# Editing a minibinder against a DUF982 domain protein

The target is a DUF982 domain-containing protein from Hyphomicrobiales: MSSKVSGIFHRPVVVQPGRIDRDRVVVSAADAARVLAREWRGDSAKRQRAIAACLDVVSGRKPPRHARSAFIDAARDARILIE

The starting design is an 89-residue minibinder: DEEEEDEDDEDEEEEEEEEELSPEDRLKNLLEAIEIILEIISDIIEQIKKSKNKKEKEKLIKKLNDFMQRNKEIFEEANKIIKEIAAAA

Here is the predicted structure of the unmutated complex.
Amino acid sequence: MSSKVSGIFHRPVVVQPGRIDRDRVVVSAADAARVLAREWRGDSAKRQRAIAACLDVVSGRKPPRHARSAFIDAARDARILIE
Amino acid sequence: DEEEEDEDDEDEEEEEEEEELSPEDRLKNLLEAIEIILEIISDIIEQIKKSKNKKEKEKLIKKLNDFMQRNKEIFEEANKIIKEIAAAA
């Protein structure tokens, strides 16, 4: 049994990308990539960096905190981060 | 004056050691990345179909091409790992 779970964040990130009555608890780079791609409003350099970082983590090239940090930065920039 | 410079260089600036993943886990990760990129591509295609602005369409097509290229690179890496797994079996 593999004990390695690639892409899982050491601490979840909570965002509210759409409606105010729906939070998203983001627990992995794969989850973050999907939120960035399908639930994001607008586009920015930070959004694109976060997508790339998440894909690097999902593909196994970077540790999960790489995507988590970039995702938080993009979410704060987009003002959807729940702190 | 030229004082108070950043002399706080960490003398242990090694790249952080990453956990080793099995070939099967690496392949699983790459396949998931491919799936995510395909979802992104599908969404971009829908946006292109709905767009009425030529400049917007061109930006979307460029983005589509960028994701297609990224997917190609990941697929090539996945193929290498598939061969590793097949050779080990």

The site is mostly helical. Target Ala30, Ala33, Ala37, Ile51, Leu55 and Val58 form a nonpolar patch, bordered by charged residues including Arg34, Arg38, Asp56 and Arg61. The binder covers it with helices 2 and 3. All structures and binding effects here are computed rather than measured, so they may be mistaken.

Each design is compared with the reference, meaning the best design so far.

## E18Y

E18Y leaves predicted binding essentially unchanged. Binder Glu18, in helix 1, has no stable partner, whereas tyrosine rests against target Pro63. Aromatic rings often pair well with proline, but this contact brings no evident benefit, and the starting design remains the reference.

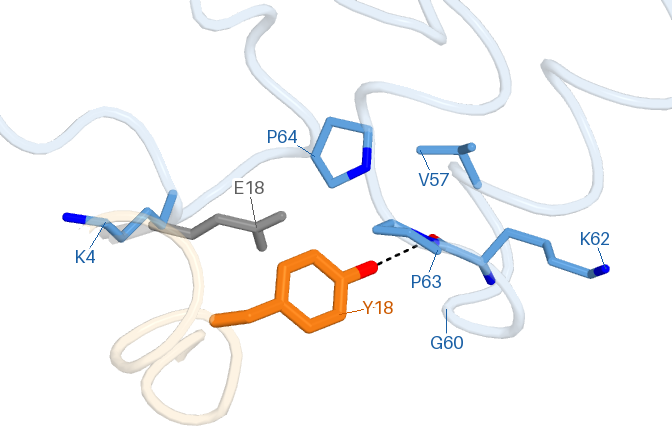
E18Y near target Lys4 and Pro63, with the old binder overlaid on the new pose, the old side chain gray, the new one orange and target residues blue. The close-ups each come from a single predicted structure, whose polar contacts are dashed; the discussion ignores those that don't recur across predictions.

## E35K

The charge reversal E35K has a neutral predicted effect. This helix 2 position loses its salt bridge to target Arg34, and binder Ile36 also loses contact with that arginine. The bridge appears dispensable, but the edit is not kept.

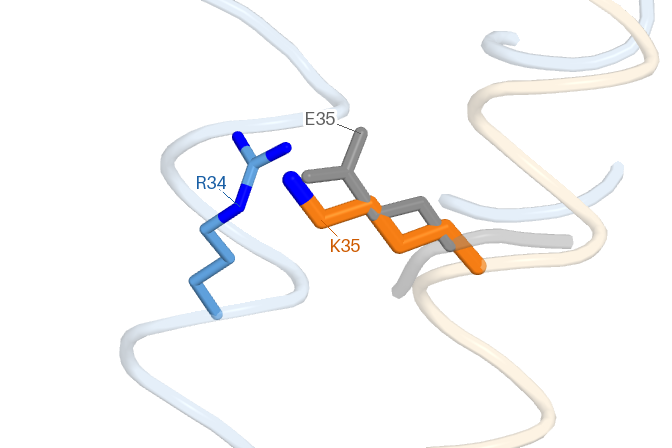
E35K beside target Arg34.

## E32Y and E77Q

Together, E32Y and E77Q reduce predicted binding. In the reference, binder Glu32 touches target Ala30 and pairs with Arg34, while binder Glu77 pairs with target Arg61. Removing two acids that face arginines could explain the drop, but the new pose is too uncertain to interpret. Both edits are discarded.

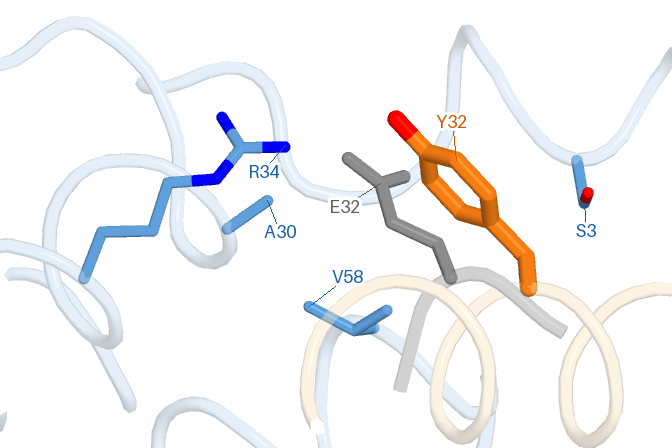
E32Y among target Ser3, Ala30, Arg34 and Val58.

## I74F

With I74F, computed binding goes up. Binder Ile74, in helix 3, makes no lasting contact, but phenylalanine reaches target Ser59. Binder Ala33 also gains contact with Ser59, binder Ile36 meets target Val58, and binder Arg70 hydrogen-bonds to the backbone of target Ala52.

The larger ring probably improves the fit enough to outweigh binder Glu32 losing target Ala30 and Arg34. This design becomes the reference.

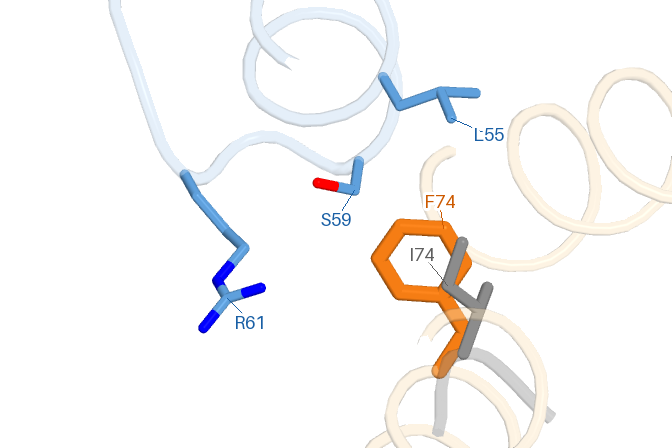
I74F with target Leu55, Ser59 and Arg61.

## E18F

Predicted binding holds level with E18F. Like tyrosine, phenylalanine gives this otherwise unengaged position a contact with target Pro63. Neither ring helps, suggesting that the proline offers little to gain, so Glu18 stays.

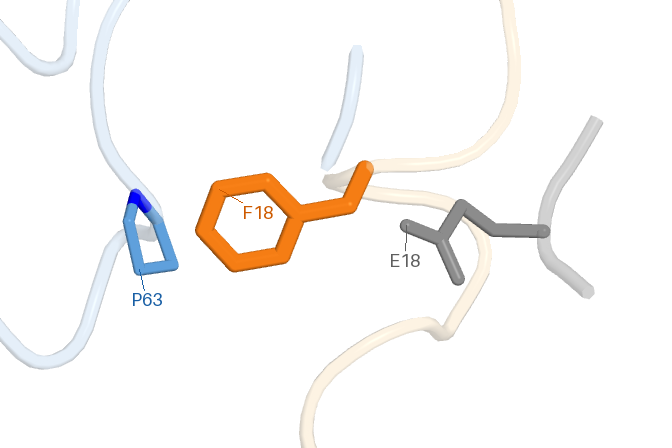
E18F beside target Pro63, with the old binder overlaid on the new pose.

## E35M and E39P

The combination of E35M and E39P is predicted to impair binding. Binder Glu35 only grazes target Arg34 in the reference, but Glu39 forms salt bridges with both target Arg34 and Arg38. Neither replacement holds a contact, and the pose shifts, separating binder Ala33 from target Val58 and Ser59.

Proline is the likelier culprit, since it removes the charge and tends to disrupt helices, though this pair cannot prove it. Neither edit is retained.

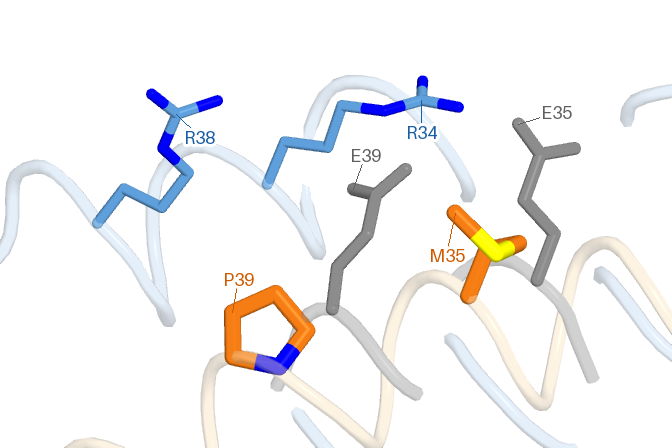
E35M and E39P opposite target Arg34 and Arg38.

## A33K and D43E

Computed binding falls sharply with A33K and D43E. In the reference, binder Ala33 sits against target Val58 and Ser59, while binder Asp43 just brushes target Ala37. No reliable pose emerges for the edited design. A long, charged lysine plausibly cannot fit where a methyl group sat, although D43E may contribute. The reference stands.

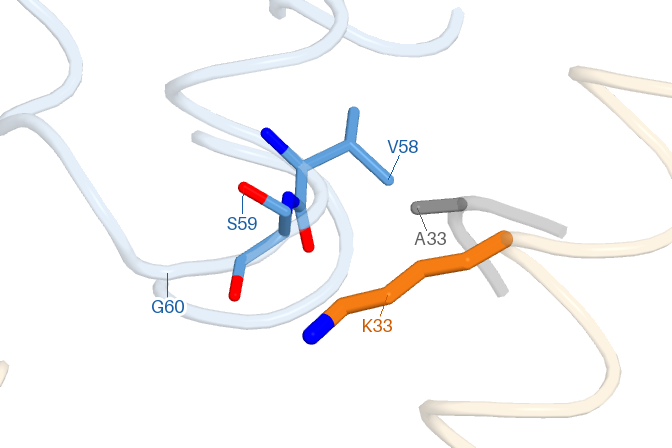
A33K next to target Val58, Ser59 and Gly60.

## E39Q

On its own, E39Q has a negative predicted effect. Glutamine still touches and hydrogen-bonds to target Arg38, but the glutamate's salt bridges to Arg34 and Arg38 are gone. The binder also shifts, and its Ile36 leaves target Ala30. Because the two side chains are nearly the same size, the result suggests that the charge itself matters. Glu39 stays.

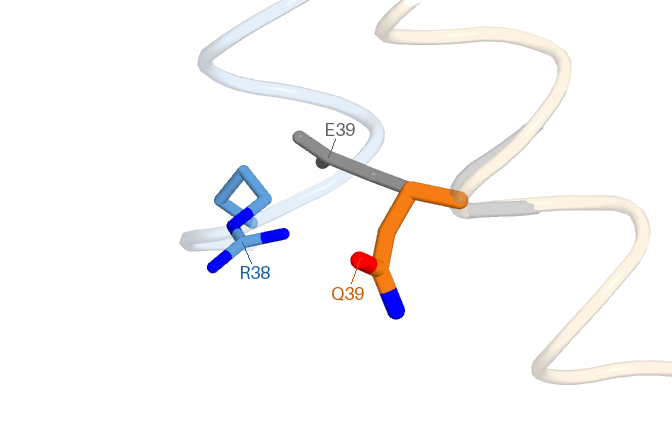
E39Q beside target Arg38, with the old binder superimposed on the new pose.

## K63S and R70Y

K63S with R70Y greatly reduces predicted binding. Binder Lys63 pairs with target Asp43 and touches Gln48, despite lying near the like-charged Arg47; serine hardly reaches Gln48. Binder Tyr70 lies against target Ala52 and Leu55, but gives up the arginine's salt bridge to Asp56 and its hydrogen bond to the Ala52 backbone.

Contacts from helix 2 to target Val58 and Ser59 also disappear. The new nonpolar packing apparently cannot repay these losses, and both edits are dropped.

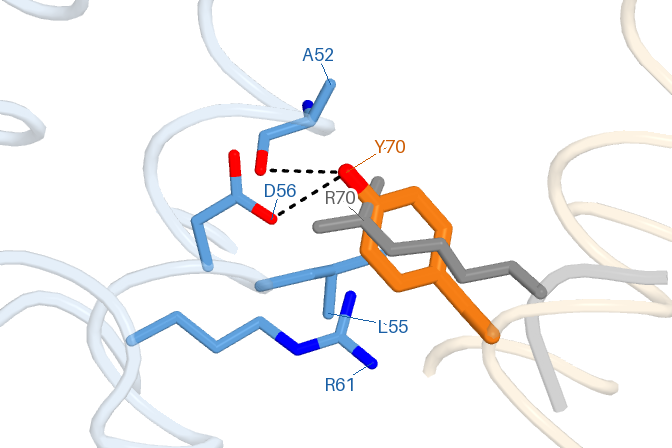
R70Y with target Ala52, Leu55, Asp56 and Arg61.

## E18L and E77D

Pairing E18L with E77D improves predicted binding. Binder position 18 has no stable contact before or after. Glu77 no longer holds target Arg61 in the current reference, but the shorter aspartate forms that salt bridge, and binder Glu73 joins in as the pose shifts.

Better pairing with Arg61 may explain the gain, even though binder Phe67 leaves target Ile51 and Leu55. The edits are not tested separately, and both enter the reference.

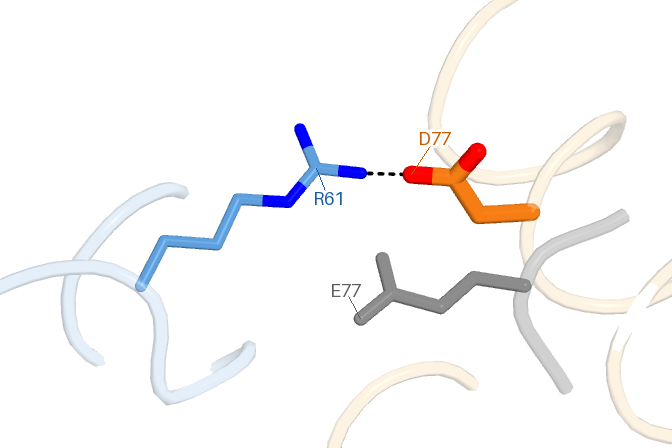
E77D beside target Arg61.

## I36W

The predicted effect of I36W is strongly negative. Binder Ile36 nestles among target Ala30, Leu55 and Val58, in the middle of the nonpolar patch. With tryptophan, the binder cannot be placed with confidence. The indole is probably too bulky for this space, so isoleucine stays.

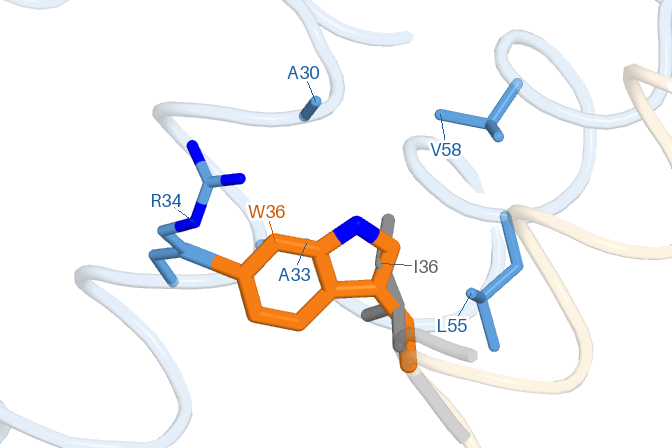
I36W among target Ala30, Ala33, Arg34, Leu55 and Val58.

## E15D and E73S

E15D and E73S together are predicted to improve binding. In a binder loop, position 15 goes from no stable contact to a glancing one with target Pro63. Binder Ser73 replaces the glutamate's packing and salt bridge to target Arg61 with a hydrogen bond. The pose shifts, and binder Arg70 gains a hydrogen bond to target Gln48.

With binder Asp77 already facing Arg61, a small neutral partner may fit better than a second acid, though neither edit can take sole credit. This design is the new reference.

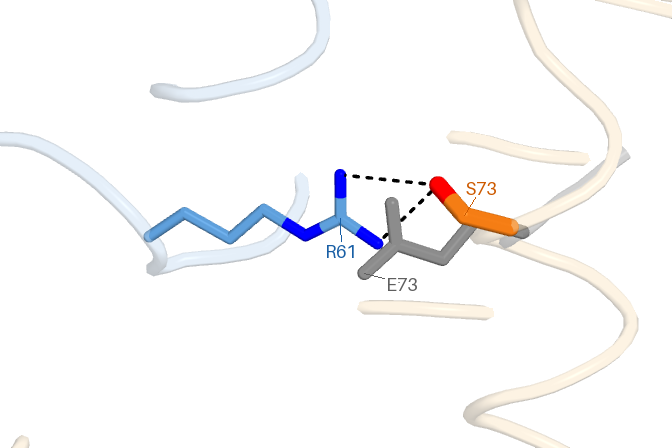
E73S beside target Arg61.

## K28A and K63N

K28A plus K63N leaves computed binding about where it was. Binder position 28 loses only a faint contact with target Met1. In a shifted pose, binder Asn63 lacks the salt bridge to target Asp43, but also avoids the repulsion from target Arg47, so these effects may cancel. The edits are not carried forward.

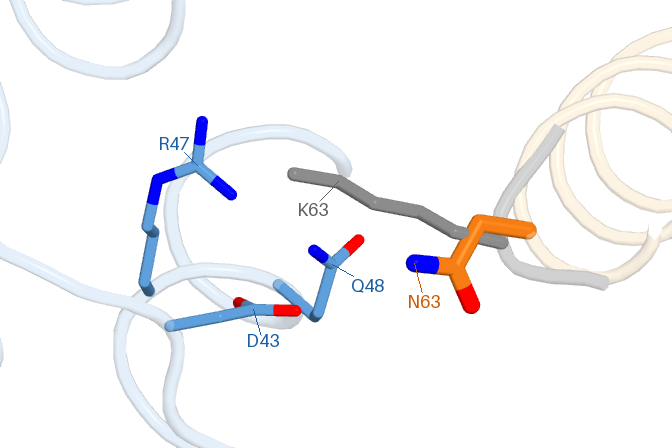
K63N near target Asp43, Arg47 and Gln48.

## D9E and I40F

Predicted binding is unchanged by D9E and I40F. Binder loop position 9 remains unengaged. Binder Ile40 touches target Ala37, and phenylalanine extends that to target Ala33, Leu36 and Ile51. Meanwhile, binder Ala33 loses target Val58, and binder Asp43 loses its salt bridge to target Arg38. The gains seem to be offset, and the reference stays.

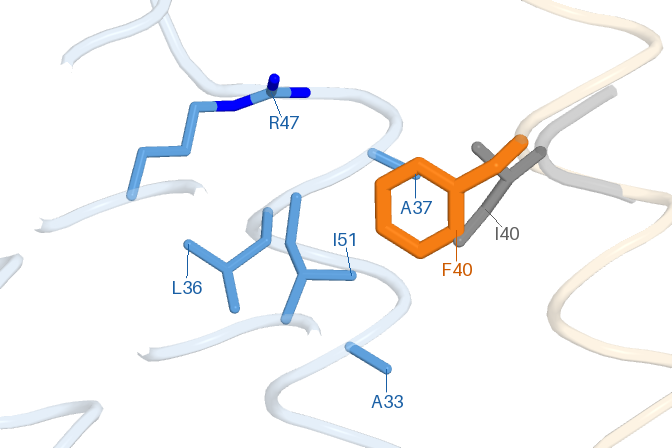
I40F among target Ala33, Leu36, Ala37, Arg47 and Ile51.

## P23L and K83E

P23L and K83E make no appreciable difference to predicted binding. Neither binder position engages the target before or after, which fits the neutral result. Neither edit is adopted.

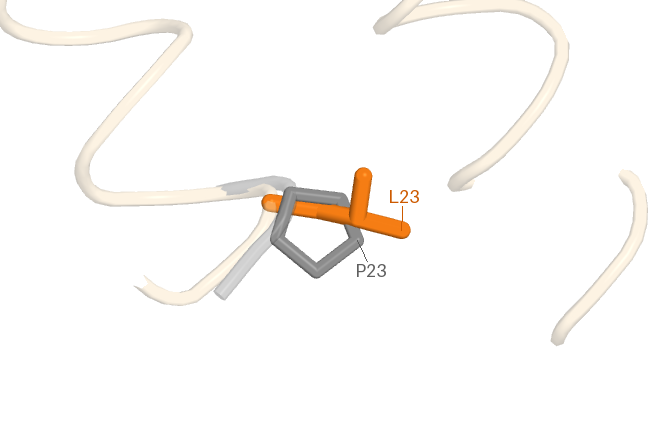
P23L, with no target residue close enough to draw.

## L21F

With L21F, computed binding stays about the same. Leucine in this binder loop skims target Lys4, and phenylalanine settles more fully against it. Extra packing on the target's N-terminal loop seems to add little, so Leu21 stays.

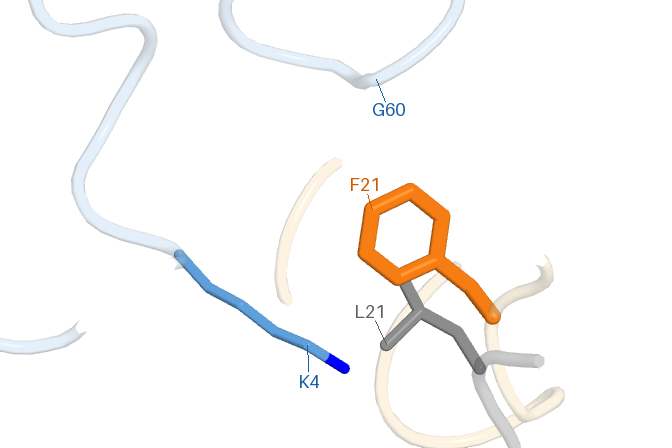
L21F near target Lys4 and Gly60.

## What the target wants

The best design carries E15D, E18L, E73S, I74F and E77D: DEEEEDEDDEDEEEDEELEELSPEDRLKNLLEAIEIILEIISDIIEQIKKSKNKKEKEKLIKKLNDFMQRNKSFFEDANKIIKEIAAAA

Its predicted binding is greatly improved over the start, and its interface is modelled with confidence.

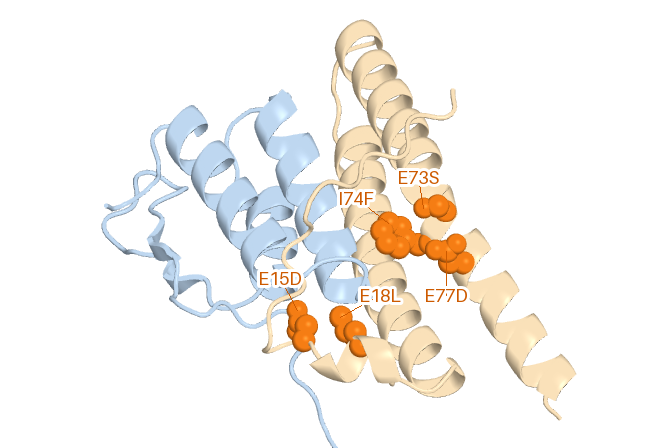
The final complex, with the target pale blue, the binder pale orange and side chains that differ from the start as orange spheres.

On binder helix 2, the predictions favor compact nonpolar side chains. Binder Ala33 meets target Val58 and Ser59, while binder Ile36, Ile37 and Ile40 cover the patch around target Ala30, Ala37 and Leu55. Alongside them, an acid at binder position 39 is favored opposite target Arg34 and Arg38.

On helix 3, they favor phenylalanine at position 74, lying against target Leu55, Ser59 and Arg61. The best design also offers Arg61 a hydrogen bond from binder Ser73 and a salt bridge from binder Asp77, and keeps binder Arg70 as a polar partner for target Gln48.

The predictions argue against tryptophan at binder position 36 and against neutralizing Glu39. With less certainty, because the edits come in pairs, they also disfavor lysine at 33, proline at 39, and removing the charges at 32 and 77 or at 63 and 70 together. Aromatic rings at 18, 21 or 40 add contacts without improving predicted binding, so judge a new contact together with what happens across the rest of the interface.